The target is a PaaI family thioesterase from Alcaligenaceae.

Target sequence: MTRSVDPDDTNWRERSVPGLMDTLGPLLSKKDGDQWLYGLRIRQEHLNPFNIVHGGTITTLMDQTVSVVAWAHTHKSPCVTVQLNVSFLGSARLGDLLVASGRVVKATGSLLFVEGHIMVNENVIATAQGVMKRVNPN

Starting binder sequence: MTYEEQFRKILREEPDEENRDWKVYLLGFKAMKDWSEKYHRPADPFNPGFQAWMRAVYRAYRKAEKEVEAER

The two are predicted to dock like this:
Amino acid sequence: MTRSVDPDDTNWRERSVPGLMDTLGPLLSKKDGDQWLYGLRIRQEHLNPFNIVHGGTITTLMDQTVSVVAWAHTHKSPCVTVQLNVSFLGSARLGDLLVASGRVVKATGSLLFVEGHIMVNENVIATAQGVMKRVNPN
Amino acid sequence: MTYEEQFRKILREEPDEENRDWKVYLLGFKAMKDWSEKYHRPADPFNPGFQAWMRAVYRAYRKAEKEVEAER
């Protein structure tokens, strides 16, 4: 039994983020209450030579996700990534929609401890733990 | 336009919450780029001058936000 999610059946919006994310993009986003969800439709350019989603593609979407999550948590204070540890738990194929989400686990001073995951349908394909730093401490 | 004026314009003129939030997010990136261009240095989150610049940008956002909220 095969399941798929069509992002065109939801309130996904295309977003521009100058630089690497736009190169892989368009980034898809939607805000659900006070949370952000992100999406990336897998194209040929996102795959490694074995036709599996590239770890770099996964890491780019993960970093973007936890970055905006931290930004929103800090009342829109700019943050940068200090550490991002990604576990690659599954694969994605051409045409899949990656769906990313994240949360702030703990915020202390200028540091935010975050986690995230990326799904294809109901399958977790990656998890991450990270540390974000507010650029403007205090 | 100052950053405060740019934030205020976004907050007043963009009626859709998600688009408004995204425009605010991207203006933060522009401010980082502006610093880098002005000082001919890569944006460095550990540089005290960059931190002070981005603190001023954040304060500009907060001031604009409070003004627009008071207009409701």

None of these binders has been made or tested, so every structure and binding effect is a prediction.

## Candidate 1

What does K33->R/A43->P/N47->D/Q51->E do to the starting binder? Of these residues, only Q51 reaches the target, grazing its K133, V135, N136 and P137.

Result: The mutations are predicted to be harmless but no help, and are not kept. E51 still only skims the target, and the other new residues make no lasting contact, which probably explains the lack of effect.

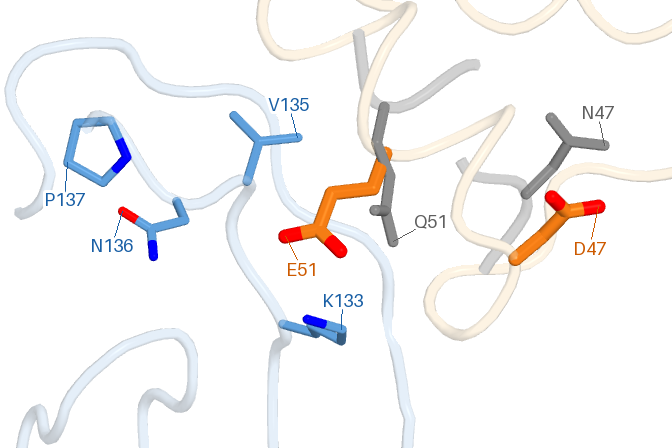
Binder mutations Q51->E/N47->D are shown with old side chains in gray, new ones in orange, and target K133, V135, N136 and P137 in blue. The close-ups each come from a single predicted structure, whose polar contacts are dashed; only those that persist from model to model count as bonds in the text.

## Candidate 2

How does E18->D/D21->L/Q51->L/E65->Q fare? Binder E18 forms salt bridges with target R13 and R15, as D21 does with target K31 and K76. Q51 makes only glancing contact, and E65 nothing steady.

Result: The candidate is predicted to bind far more weakly and cannot be placed reliably on the target. Shortening one acid and removing another may spoil the pairing with these basic residues.

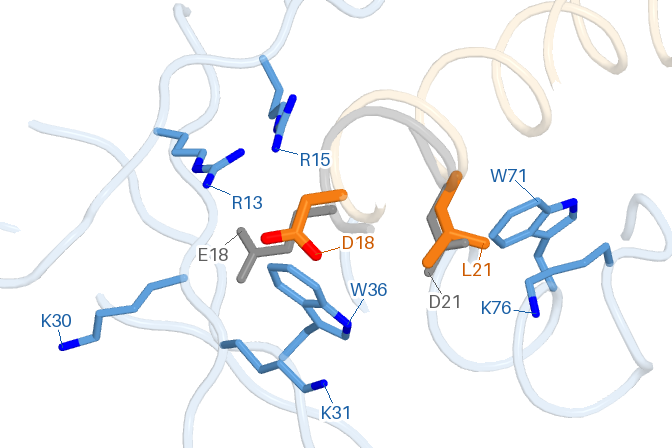
E18->D/D21->L is shown with target R13, R15, K31 and K76.

## Candidate 3

What follows from D21->T/Y25->I/L26->F/Y61->F? Binder D21 pairs with the target lysines, while Y25 hydrogen-bonds to target Q64 and rests against V68 and W71. Binder L26 brushes target S16 and P18, and Y61 leans on target K76.

Result: The modelled interaction gets much weaker. F26 gains packing against target V17 and P18, and F61 and T21 touch target K76, but the salt bridges at position 21 are gone and I25 retains only target W71. The losses at 21 and 25 probably outweigh the added packing.

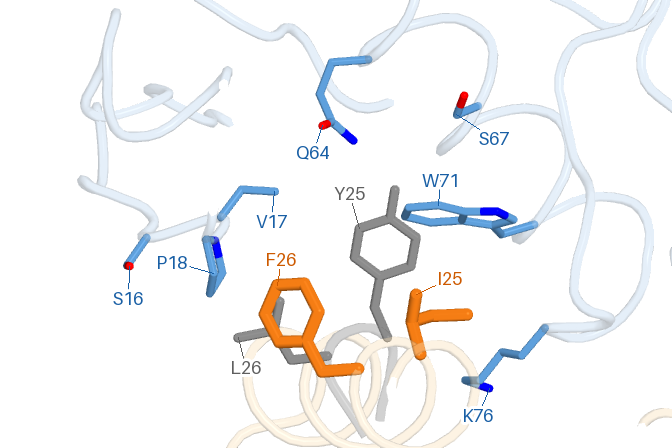
Y25->I/L26->F appears with target V17, P18, Q64 and W71.

## Candidate 4

What is the effect of W22->D/R62->L? Binder W22 sits among target R15, V17, L27, W36, Y38 and V68, and hydrogen-bonds to the backbone of S16. Binder R62 just reaches target H75.

Result: The pair is predicted to destabilize the complex severely. D22 forms a salt bridge with target R15 but loses the tryptophan's packing, while L62 remains marginal. A small charged group likely cannot replace a broad ring in this largely hydrophobic pocket.

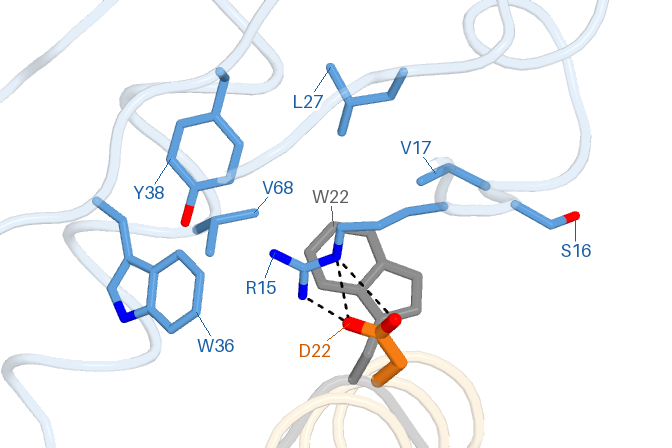
W22->D is shown among target R15, V17, L27, W36, Y38 and V68.

## Candidate 5

What happens with D21->Y/W22->E/F50->W/Q51->L? In the binder, D21 pairs with target K31 and K76, W22 fills its pocket, F50 lies against target V135, and Q51 makes light contact nearby.

Result: Binding is predicted to be far weaker. Y21 trades salt bridges for packing against target W36, W71, A72 and K76. E22 holds target R15 and S16 but leaves the hydrophobic residues uncovered. W50 keeps target V135, which L51 grazes. Losing W22 is again a likely cause, though the other mutations may contribute.

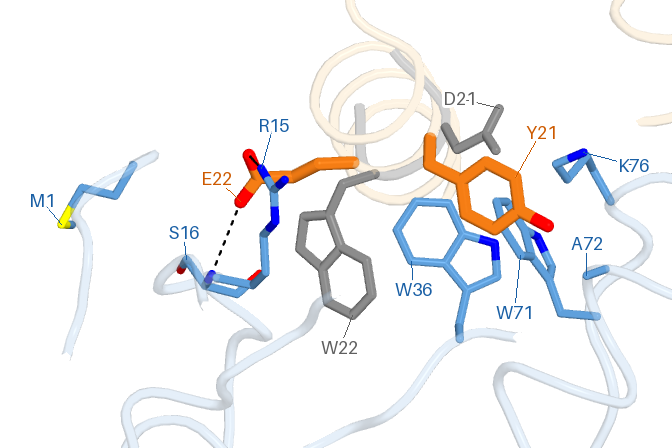
D21->Y/W22->E appears with target R15, S16, W36, W71 and K76.

## Candidate 6

How does the binder respond to D16->F/Y25->W/F46->D/R55->H? Its D16 pairs with target R13, Y25 meets target Q64, V68 and W71, F46 rests on target K133, and R55 skims target N136 and P137.

Result: The set is predicted to be very harmful, and no dependable binding geometry emerges. Tryptophan may be too bulky at position 25, but there are no contacts to show which mutation is responsible.

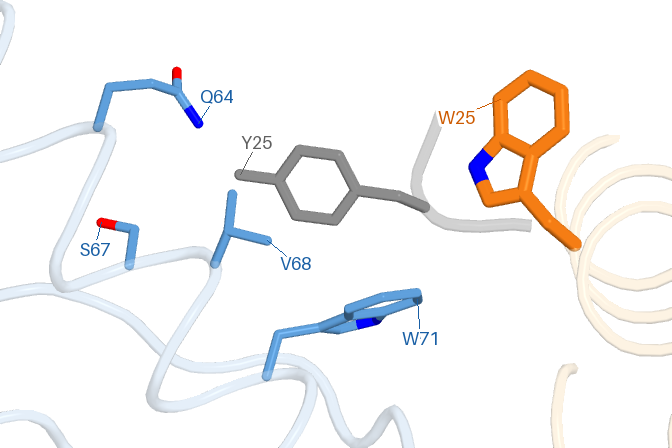
Y25->W is overlaid on the earlier design's pose beside target Q64, S67, V68 and W71.

## Candidate 7

What does N19->F/L26->K/F29->I/Q51->N do? Binder N19 hydrogen-bonds to target R13 and R15. L26 and Q51 touch the target only lightly, and F29 has no regular partner.

Result: The modelled interaction gets far weaker, leaving the binder's placement uncertain. Phenylalanine cannot reproduce asparagine's hydrogen bonds to the arginines, which is one plausible cause.

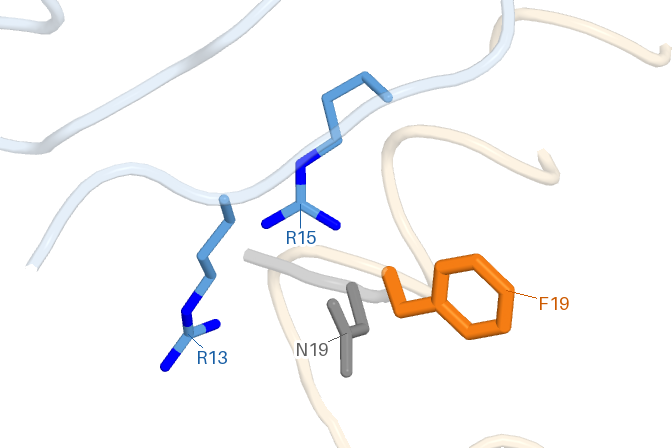
N19->F is shown with target R13 and R15.

## Candidate 8

What comes of D21->A/E65->Q? Binder D21 bridges to target K31 and K76 and lies against W36, while binder E65 makes no lasting contact.

Result: This candidate is predicted to bind more weakly. A21 only grazes target W71, and Q65 stays out of contact. The lost salt bridges are the likeliest reason, consistent with the earlier replacements of D21.

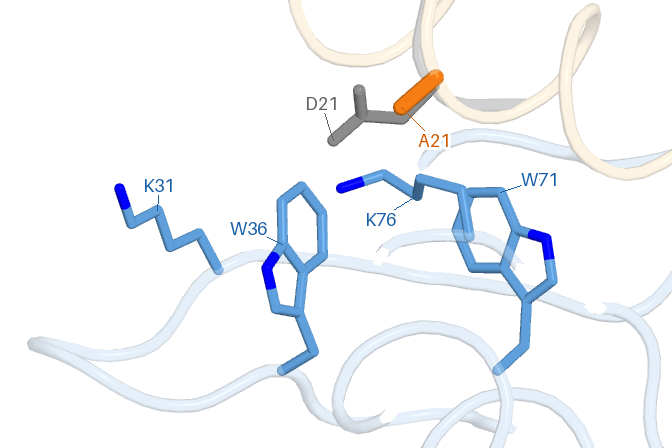
D21->A appears with target K31, W36, W71 and K76.

## Candidate 9

How does N19->K/R62->F fare? Binder N19 hydrogen-bonds to target R13 and R15, and binder R62 brushes target H75.

Result: The mutations are predicted to destabilize the complex greatly, and no trustworthy arrangement is found. Lysine would put a positive charge beside the arginines, so repulsion is a reasonable inference.

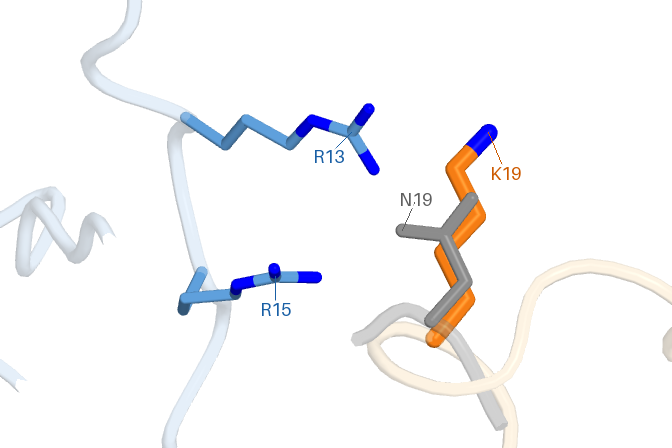
N19->K is shown with target R13 and R15.

## Candidate 10

What is the effect of N19->D/G28->Q? Binder N19 hydrogen-bonds to the same arginines, while G28, farther along the second helix, has no steady partner.

Result: The candidate is predicted to bind more tightly and becomes the best design so far, so both mutations carry forward. D19 forms salt bridges with target R13 and R15. Q28 hydrogen-bonds to target W71 and the K76 backbone, and lies against P78. Matching the arginines' charge and reaching a surface that glycine cannot may both help, but their shares cannot be separated.

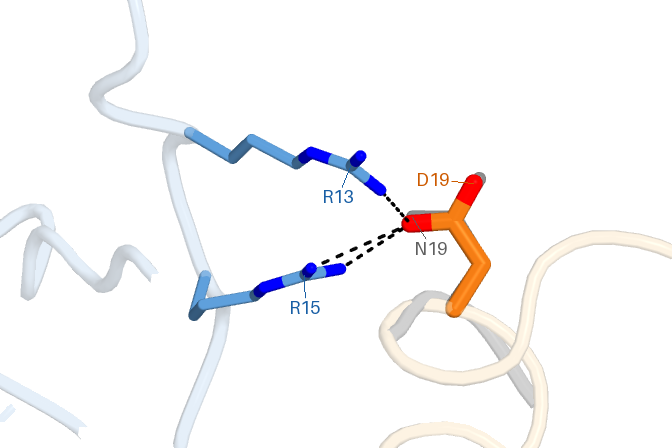
N19->D is shown with target R13 and R15.

## Candidate 11

What happens when L26->I/F29->Q/D34->E/Q51->E is added? Binder L26 skims target S16 and P18, and Q51 skims target V135. F29 and D34 make no consistent contact.

Result: The modelled interaction gets stronger, and all of these mutations join the best design so far. I26 settles against target V17, E51 forms a salt bridge with target K133, and binder P45 gains a backbone hydrogen bond to that lysine. These contacts plausibly explain the gain. However, Q51->E forms no such bridge in candidate 1, so any benefit seems to depend on the rest of the sequence.

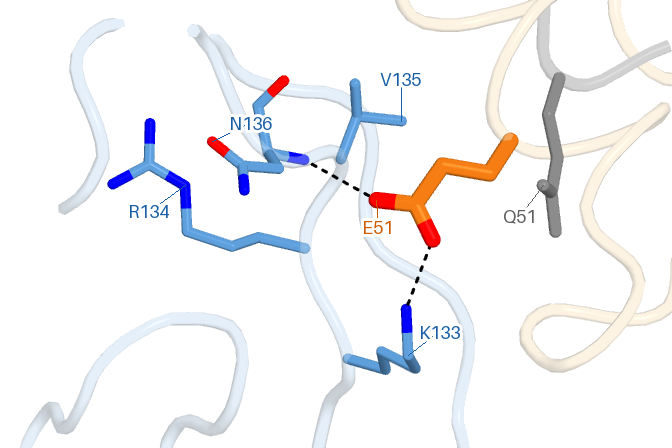
Q51->E appears with target K133, R134, V135 and N136.

## Candidate 12

What does D16->S/Q28->I do to the best design so far? Binder D16 pairs with target R13, and Q28 hydrogen-bonds to target W71 and the K76 backbone while touching P78.

Result: The pair is predicted to be harmful and is dropped. S16 loses the salt bridge, and I28 lies against target W71 and P78 without the hydrogen bonds. Either loss of polar contact could account for the decline.

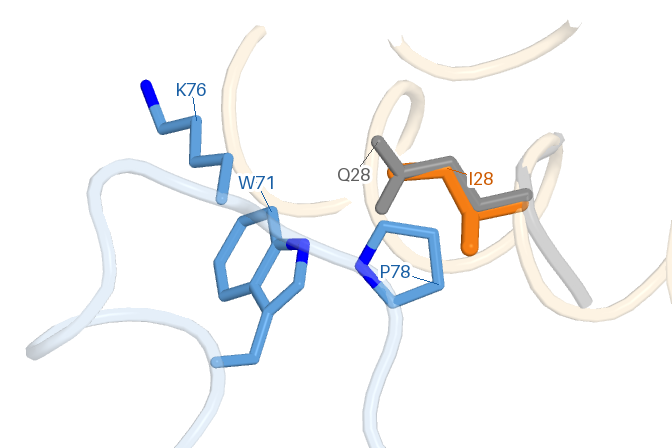
Q28->I is shown with target W71, K76 and P78.

## Candidate 13

What follows from D19->L/Q28->A? Binder D19 bridges to target R13 and R15, and binder Q28 engages target W71, K76 and P78.

Result: Predicted binding becomes much weaker. L19 hardly reaches target R15, A28 has no steady contact, and binder M32 loses its packing against target P78. Both mutated positions give up their polar interactions, which probably explains the size of the drop.

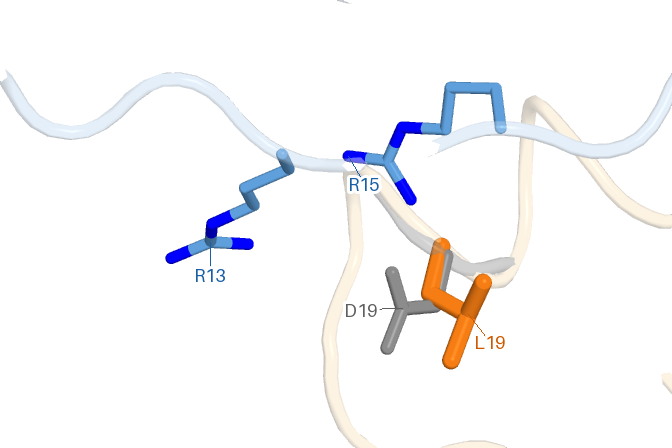
D19->L appears with target R13 and R15.

## Candidate 14

How does I26->V/Y58->F fare? Binder I26 touches target V17. Binder Y58 lies along target K76, S77, P78 and P137, and hydrogen-bonds to S77 and the H75 backbone.

Result: The modelled interaction is about as strong as before, so the best design so far stands. V26 shifts to target P18. F58 loses the hydrogen bonds but covers target K76, S77, P78 and V135, suggesting that the ring matters more than its hydroxyl.

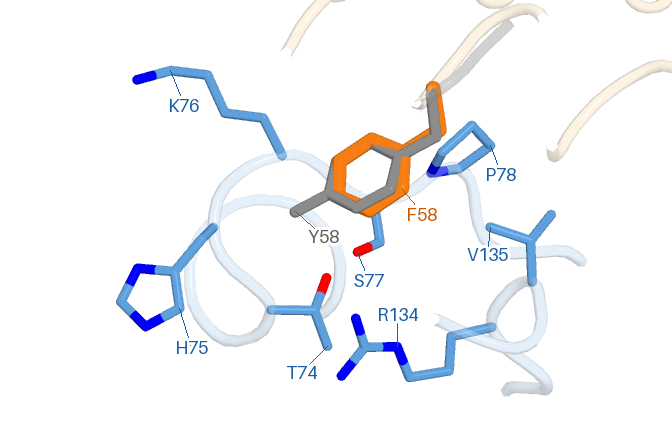
Y58->F is shown with target H75, K76, S77, P78 and V135.

## Candidate 15

What comes of Q28->K/F46->L/F50->N/Y58->T? Binder Q28 and Y58 both hold the target loop around K76. F46 now rests on target V82 and K133, and F50 on target V80.

Result: The set is predicted to destabilize the complex sharply. K28 keeps target K76 but loses W71 and P78, and L46 touches target V80 and K133. N50 falls out of contact, and T58 retains only target P137. Removing so much aromatic surface is a likely cause, although K28 may share the blame.

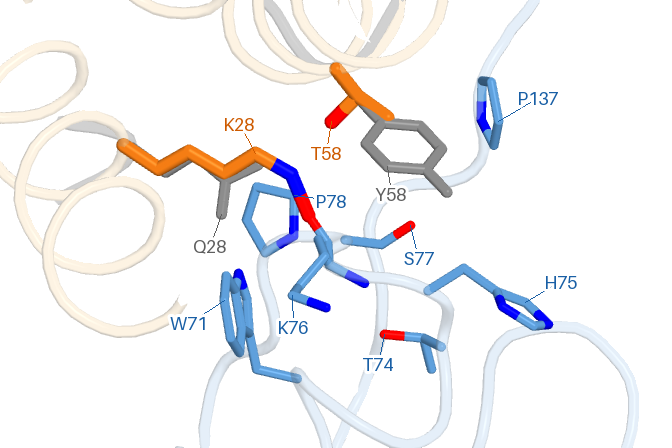
Q28->K/Y58->T appears with target W71, K76, S77, P78 and P137.

## Candidate 16

What is the effect of D19->A/V24->L/F46->L/F50->N? Binder D19 pairs with target R13 and R15, V24 touches target W71, and F46 and F50 together cover target V80, V82 and K133.

Result: This candidate is predicted to bind far more weakly. L24 reaches target W71 and K76, but A19 and L46 lose steady contact, and N50 merely grazes target N136. Binder E18 also loses its bridge to target R13. The damage probably comes from both the charged patch and the aromatic packing.

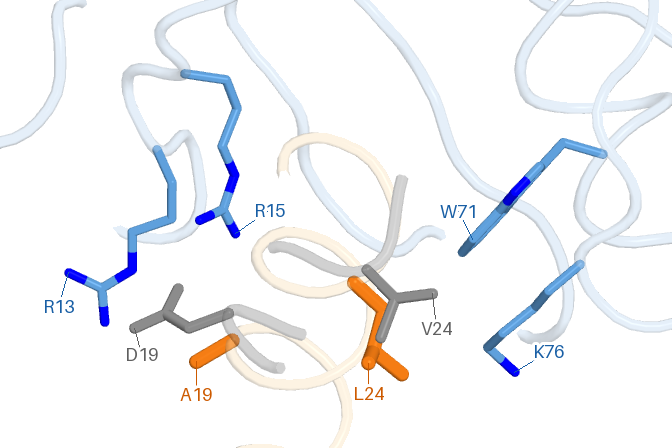
D19->A/V24->L is shown with target R13, R15, W71 and K76.

## The final design

Candidate 11 is the best overall and is predicted to bind far more tightly than the starting binder. It carries N19->D/G28->Q from candidate 10 along with its own L26->I/F29->Q/D34->E/Q51->E.

Final binder sequence: MTYEEQFRKILREEPDEEDRDWKVYILQQKAMKEWSEKYHRPADPFNPGFEAWMRAVYRAYRKAEKEVEAER

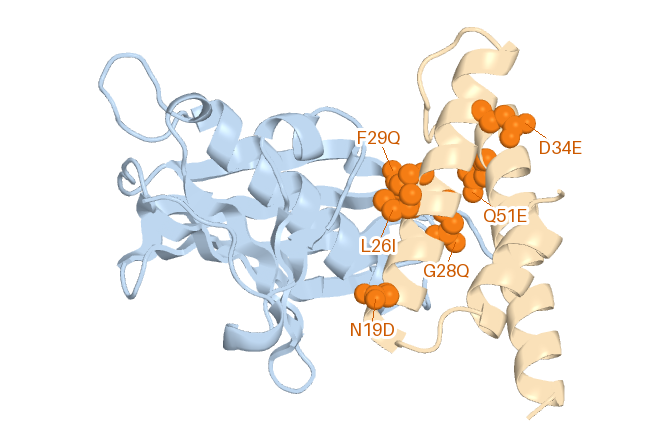
The whole final complex is shown with the target in pale blue, the binder in pale orange, and side chains that differ from the start as orange spheres.

## What the target wants

The predictions favor acidic side chains around the start of the binder's second helix: D16, E18 and D19 facing the target's R13 and R15 patch, and D21 facing target K76. Next to them, they favor a large aromatic, W22, in the pocket lined by target V17, L27, Y38 and V68. Binder Y25 and Q28 combine packing with hydrogen bonds around target W71, and a branched hydrophobic residue appears to suit position 26.

Farther along the binder, the models favor aromatic rings at 46 and 50 over target V80, V82 and K133, and tyrosine or phenylalanine at 58 against the target's K76 to P78 loop. An acid at 51 can pair with target K133 in some sequence contexts.

Because the mutations all come in groups, these preferences are inferences. The predictions argue against a positive or nonpolar residue at 19, removing the acid at 21, an acid in place of W22, giving up the hydrogen bonds of Y25 or Q28, and replacing several interface aromatics with smaller side chains.